# Mutations in a nanobody against Paracoccus acylphosphatase

The target was acylphosphatase from Paracoccus.

Target sequence: MTASANVAHERFFIQGRVDSDKFPPWIERHARKLGVACHIDRQDRATLEAVLTGPVELLDAMEMACLLGPFQVWVDQIERRPLNSLPEQ

Starting nanobody, numbered sequentially rather than by an antibody scheme: QVQLQESGGGLVQAGGSLRLSCAASGSSLSSYRVGWYRQAPGKQRELVAVILGDLTDYADSVKGRFTISRDNAKNTVYLQMDSLRPEDTAVYYCNARLVYTREPDYWGQGTQVTVSS

Computed backbone of the complex, before any changes:
Amino acid sequence: MTASANVAHERFFIQGRVDSDKFPPWIERHARKLGVACHIDRQDRATLEAVLTGPVELLDAMEMACLLGPFQVWVDQIERRPLNSLPEQ
Amino acid sequence: QVQLQESGGGLVQAGGSLRLSCAASGSSLSSYRVGWYRQAPGKQRELVAVILGDLTDYADSVKGRFTISRDNAKNTVYLQMDSLRPEDTAVYYCNARLVYTREPDYWGQGTQVTVSS
């Protein structure tokens, strides 16, 4: 069906208290369940960056999964940037 | 502010079922990550199940047996517990966390679940 064929490539900038070693497996597990490709590039005390690829609706679901948990993680903001957009930066 | 009230705990035989409720007042739970935690005597509190919007997740020890759900009209989150085991005996707590903020979590008072063999 055409609505679910709209594949996007996005970088997620997840900001907050996000340095728990339980967060990357959490993100990967949810991505696997949804069939979303996921590569986590970086994680420090304040930021986790990941590249996600899949139908736009499933990337929306991945944002919710990042907000869901785990218990040790506090998310203040998630910024999503398309990878095929020109840097205005 | 959110105030949480758990109910539905009790004594049940192994293999039985219980449904816990976490009713909220003060604010809608629709923007909250809501979780069920449990604590057995002498053990640390552990996450059992969590819901945000339509998304759910569970501890490995309860997958396939417990189901978390939400009724926004009643401002209530449920934990359906099936195939109960003596190891599920604990005080069960409801937790609410407002996403996109660092405000402290809200906790209920807890409800006792006791599973006899």

All structures and binding effects described here were predicted by a model, and none was measured experimentally.

## Leu52 to Val

In the nanobody's CDR2 loop, Leu52 rested against the target's helical residues Met64, Leu67 and Leu68. Shortening it to Val was computed to be unfavorable relative to the starting design, which remained the incumbent. The model could not place this variant reliably, but Val may have been too short to reach across that hydrophobic patch.

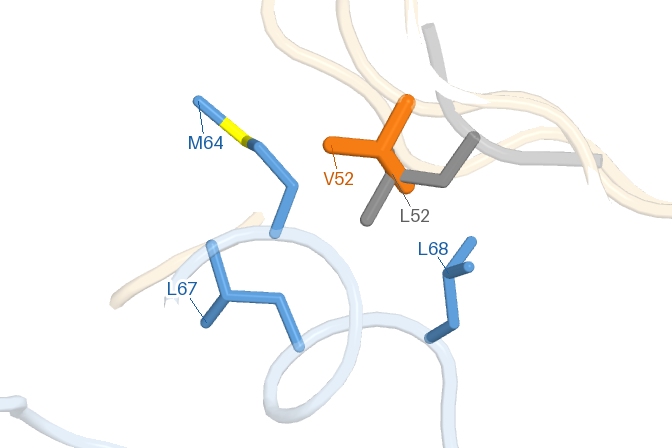
Leu52 to Val is shown with the old side chain gray, the new one orange, and target residues Met64, Leu67 and Leu68 blue. Each close-up shows one of several predicted models, with close polar atoms joined by dashes; the text goes by what most predictions agree on, which may be fewer bonds.

## Leu52 to Ile

The same leucine, lying on the target's Met64, Leu67 and Leu68, was exchanged for its isomer Ile. This variant ranked worse and was dropped. No dependable pose emerged. Since Ile and Val both branch next to the backbone, the site may have required the shape of Leu as well as its hydrophobicity.

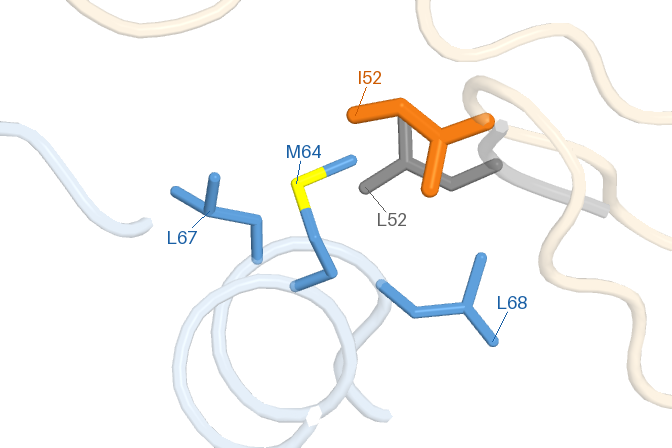
Leu52 to Ile is shown beside target residues Met64, Leu67 and Leu68.

## Gly53 to Pro

Gly53 of CDR2, which only grazed the target's Met64, became Pro. Computed binding went down, so Gly stayed. The variant's placement was too uncertain for contacts to explain the result, although proline's ring might have excluded a loop conformation open to glycine.

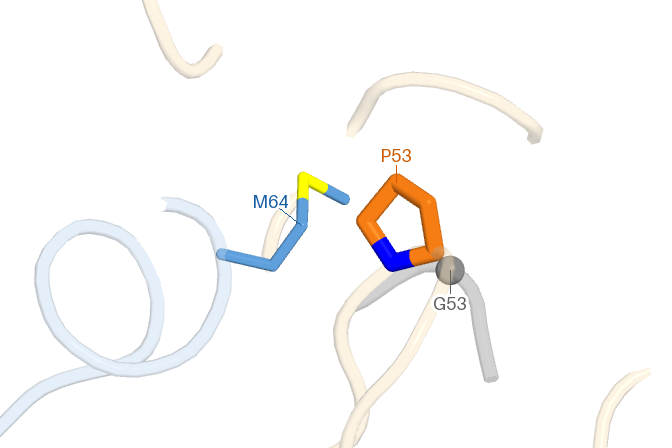
The Gly53 to Pro variant is overlaid on the incumbent's pose near target Met64.

## Asp57 to Asn

Asp57 in CDR2 formed salt bridges with the target's Arg29 and Lys33, lay against Trp26 and His30, and hydrogen-bonded to His30. With neutral Asn in its place, the nanobody was predicted to bind more tightly and became the incumbent.

The pose shifted, leaving Asn57 against target Trp26 and Phe71. The nanobody's Leu47 replaced its Tyr37 on Phe71, its Tyr100 reached target Ile78, and its Arg33 gave up packing and a backbone hydrogen bond with target Leu68. The gain plausibly came from this rearrangement as a whole, which appeared to outweigh the lost salt bridges.

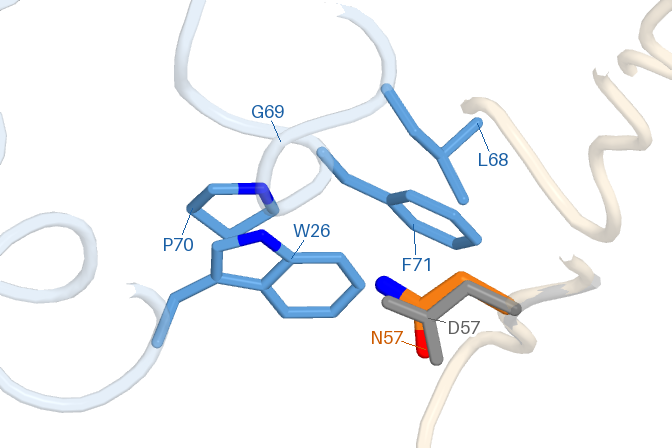
Asp57 to Asn is shown near target Trp26, Leu68 and Phe71, with the earlier nanobody overlaid on the new pose.

## Thr101 to Ser

Thr101 in CDR3, which had no persistent contact with the target, was trimmed to Ser. The mutation was computed to be favorable and was carried forward alongside Asn57. Ser made no lasting contact either, so the contacts left the gain unexplained.

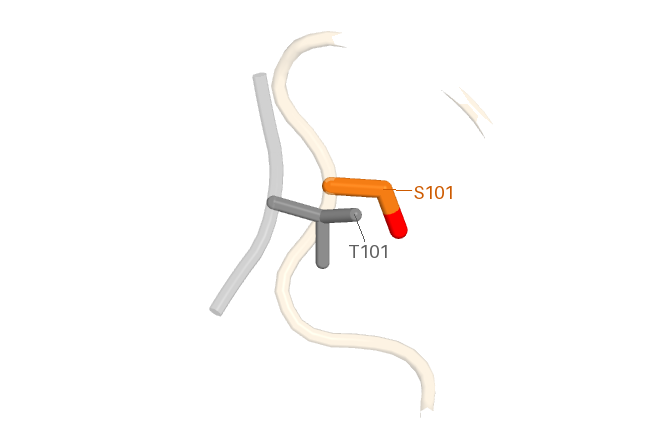
Thr101 to Ser is shown with no target residue near enough to draw.

## Asn57 to Tyr

Tyr was substituted for Asn57, the CDR2 residue now touching target Trp26 and Phe71. The variant was predicted to bind more weakly, and Asn was retained. Tyr kept only Trp26, and the pose moved again: the nanobody's Arg33 and Tyr37 regained their original contacts, while its Leu47 and Val50 left Phe71. A small neutral residue seemed to suit the incumbent's arrangement better than a charge or a bulky ring.

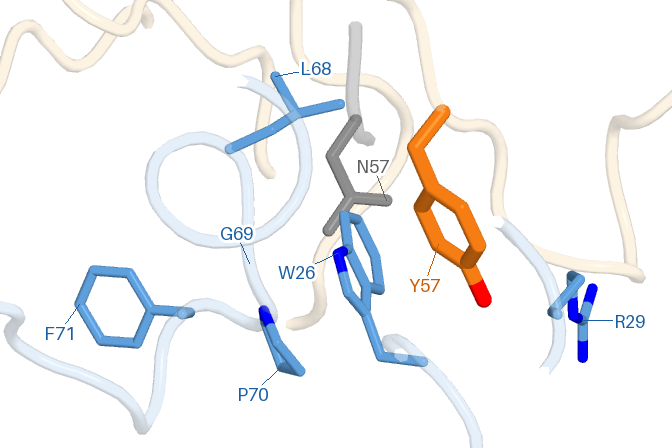
Asn57 to Tyr is shown among target residues including Trp26, Arg29 and Phe71.

## Ala59 to Lys

Ala59 in CDR2, in marginal contact with target Phe71, was mutated to Lys. Computed binding fell sharply, and the incumbent stood. Without a trustworthy pose the cause remained speculative, but a long cationic chain may have been difficult to accommodate beside Phe71.

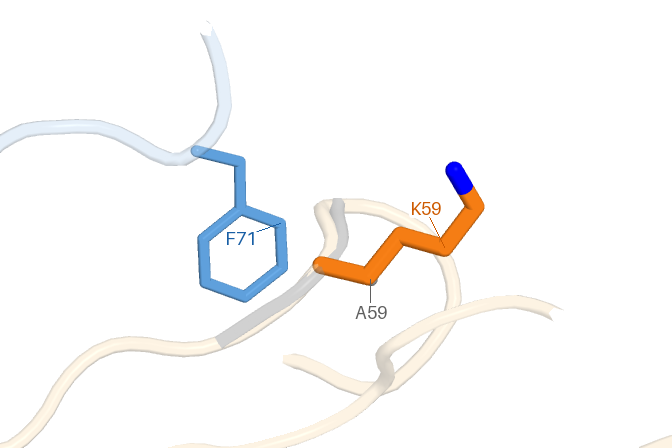
The Ala59 to Lys variant is superimposed on the incumbent's pose beside target Phe71.

## Arg97 to Gly

Arg97 of CDR3 lay against the target's strand residue Trp74, and mutation to Gly removed its side chain. By the model, the variant was less likely to bind, so Arg stayed. Gly made no stable contact, and the nanobody's Val50 also parted from target Phe71. Reduced packing on both aromatic rings probably accounted for the decline.

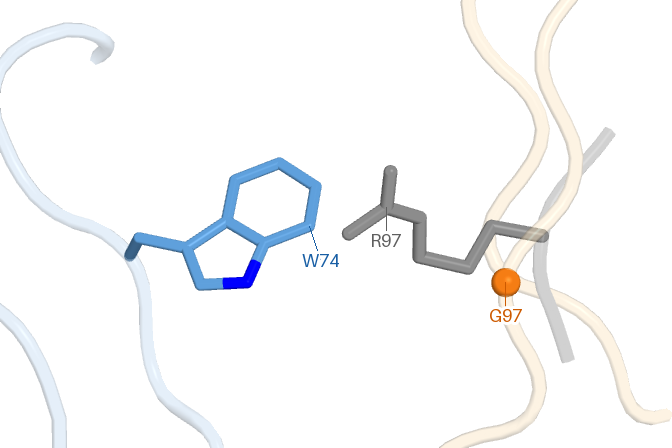
Arg97 to Gly is shown next to target Trp74.

## Arg33 to Thr

In the incumbent, Arg33 of CDR1 only brushed target Leu68 and Trp74. A variant with Thr there ranked worse and was set aside. Thr stayed at the edge of Leu68, and the nanobody's Val99 gained contact with target Leu67; neither observation readily explained the decline.

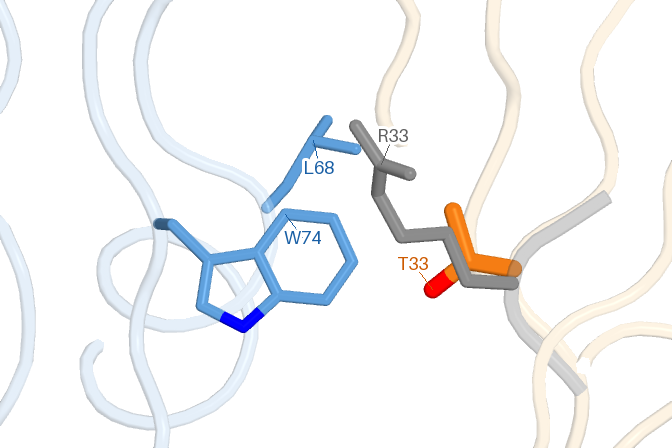
Arg33 to Thr is shown with target Leu68 and Trp74.

## Tyr100 to Phe

Tyr100 in CDR3 hydrogen-bonded to the target's Glu63 and nestled against Leu67, Gln77 and Ile78. Removing its hydroxyl by mutation to Phe was computed to be strongly unfavorable, and Tyr was kept. No reliable pose was obtained, but the inability of Phe to donate a hydrogen bond to Glu63 was a likely cause.

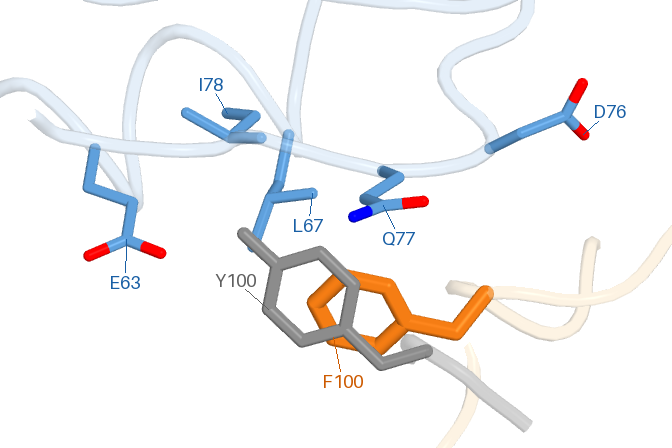
Tyr100 to Phe is shown with target Glu63, Leu67, Asp76, Gln77 and Ile78.

## Thr56 to Lys

Thr56 of CDR2, on the fringe of target Trp26 and Leu68, was changed to Lys. Computed binding decreased, leaving the incumbent in place. Lys made the same glancing contacts, which gave no explanation, though added positive charge may have been unwelcome near a target surface bearing Arg29 and Lys33.

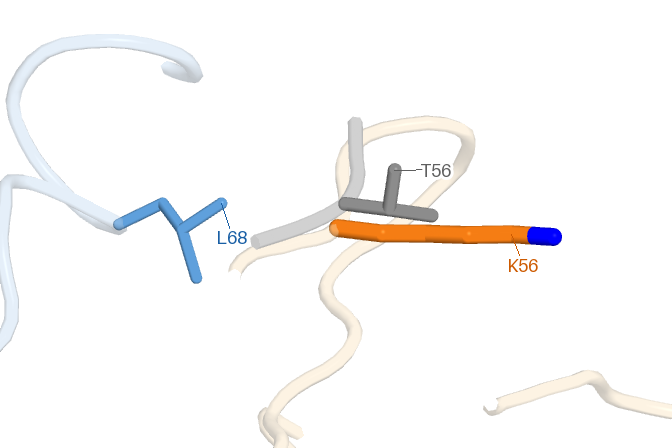
Thr56 to Lys is shown near target Leu68.

## Tyr100 to Leu

Aliphatic Leu replaced Tyr100, the CDR3 partner of target Glu63, Leu67, Gln77 and Ile78. The variant was predicted to bind far more weakly and was discarded. Leu still touched Leu67 and Gln77 but lost Ile78 and the bond to Glu63. As with Phe, hydrophobic character alone appeared insufficient here.

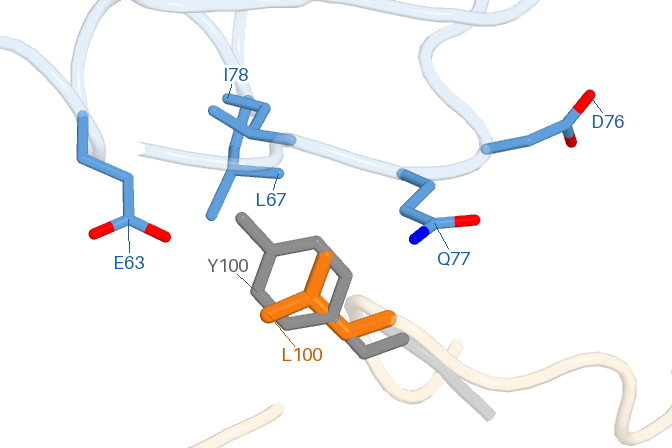
Tyr100 to Leu is shown among target residues including Glu63, Leu67 and Gln77.

## Leu55 to His

Leu55 in CDR2, which sat on Met64 and Ala65 of the target helix, was mutated to His. The model judged this variant less likely to bind, and it was not adopted. His preserved both contacts and added a hydrogen bond to the backbone of target Ala61. That bond may not have repaid the cost of drawing a polar ring out of water onto a nonpolar surface.

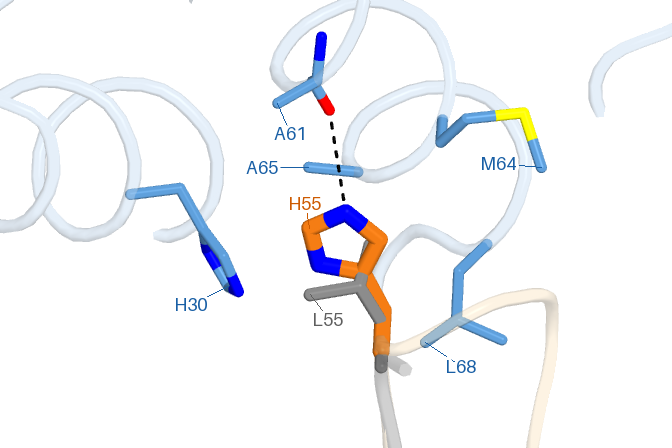
Leu55 to His is shown with target residues including Ala61, Met64 and Ala65.

## Tyr100 to Lys

Tyr100 of CDR3, with its hydrogen bond to target Glu63 and contacts with Leu67, Gln77 and Ile78, was changed to Lys. Computed binding was essentially unchanged, and the incumbent kept Tyr.

Lys formed a salt bridge with Glu63 and stayed against Leu67. Elsewhere, the nanobody's Arg97 gained a hydrogen bond to the backbone of target Val75, and its Val99 met Leu67. Taken with Phe and Leu, this suggested that a polar partner for Glu63 mattered more than an aromatic ring.

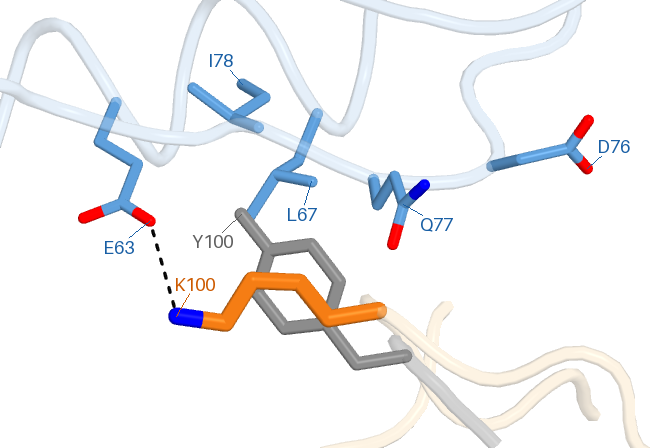
Tyr100 to Lys is shown beside target residues including Glu63, Leu67 and Ile78.

## Val50 to Ser

Val50 in CDR2 spanned the target's Leu68 and Phe71 and was replaced with Ser. This variant ranked far worse, so Val remained. Ser scarcely reached either residue, while the nanobody's Arg33 settled against Leu68 and hydrogen-bonded to the target backbone at Leu68 and Val73. Those additions apparently could not compensate for the lost hydrophobic packing.

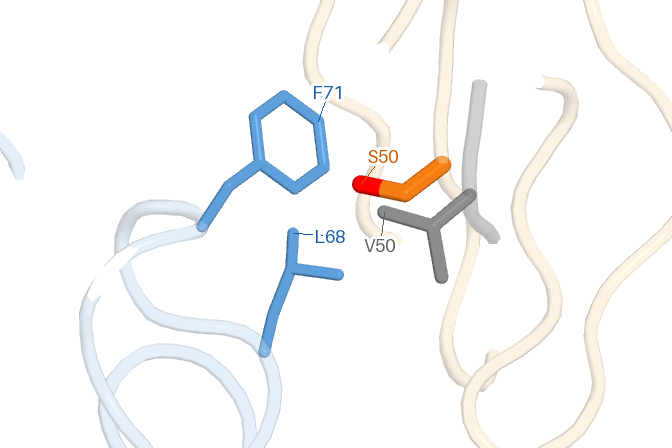
Val50 to Ser is shown with target Leu68 and Phe71.

## Leu55 to Phe

Leu55 of CDR2, still resting on target Met64 and Ala65, was enlarged to Phe. Computed binding went up, and the variant became the incumbent. Phe retained both contacts and extended to target His30 and Ala61. Its ring probably covered more of this helical surface without the polarity that His had introduced.

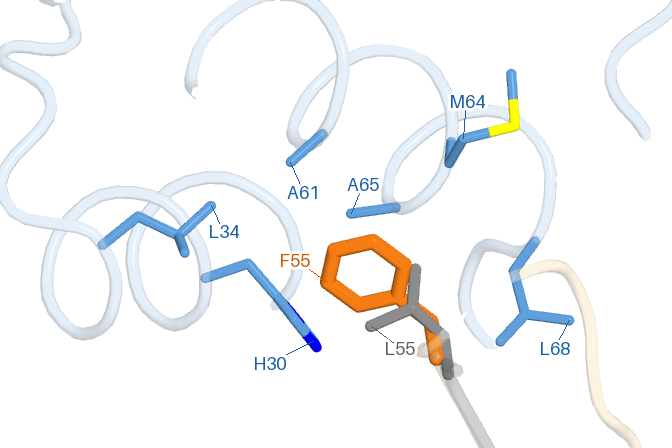
Leu55 to Phe is shown among target residues including His30, Ala61, Met64 and Ala65.

## Phe55 to Tyr

Mutation to Tyr added a hydroxyl to Phe55, the CDR2 ring contacting target His30, Ala61, Met64 and Ala65. By the model, the variant was much less likely to bind, and Phe was retained. Tyr held His30 and Ala65 but lost Ala61 and Met64. The hydroxyl may have displaced the ring from a snug, largely nonpolar site, in keeping with the result for polar His.

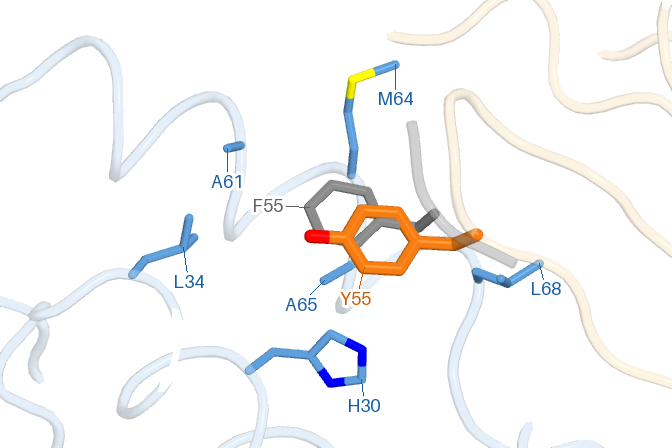
Phe55 to Tyr is shown near target residues including His30, Ala61, Met64 and Ala65.

## The final design and what the predictions favored

The best design combined Asp57 to Asn, Thr101 to Ser and Leu55 to Phe. It ranked far better than the starting nanobody, although its interface was predicted with only moderate confidence.

Final sequence: QVQLQESGGGLVQAGGSLRLSCAASGSSLSSYRVGWYRQAPGKQRELVAVILGDFTNYADSVKGRFTISRDNAKNTVYLQMDSLRPEDTAVYYCNARLVYSREPDYWGQGTQVTVSS

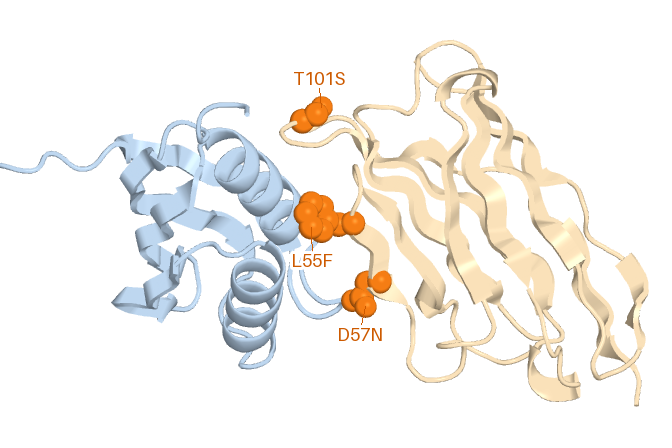
The final complex is shown with the target pale blue, the nanobody pale orange, and the mutated side chains Phe55, Asn57 and Ser101 as orange spheres.

The predictions favored closely fitted nonpolar side chains in CDR2: Val50 on target Leu68 and Phe71, Leu52 on Met64, Leu67 and Leu68, and Phe55 against His30, Ala61, Met64 and Ala65. The nanobody's small, neutral Asn57 suited target Trp26 and Phe71, with framework Leu47 also covering Phe71. In CDR3, the model preferred Arg97, which lay on target Trp74 and formed a salt bridge with Asp76 in the final design. At position 100 it favored a long side chain, Tyr or Lys, able to bond with target Glu63 while touching Leu67.

On the nanobody, the predictions argued against polar replacements at positions 50 and 55, branching next to the backbone at 52, Pro at 53, Lys at 56 or 59, Asp or Tyr at 57, shortening Arg33 or Arg97, and purely nonpolar residues at 100. Overall, they favored preserving the hydrophobic fit and a partner for target Glu63 over trading that fit for additional hydrogen bonds.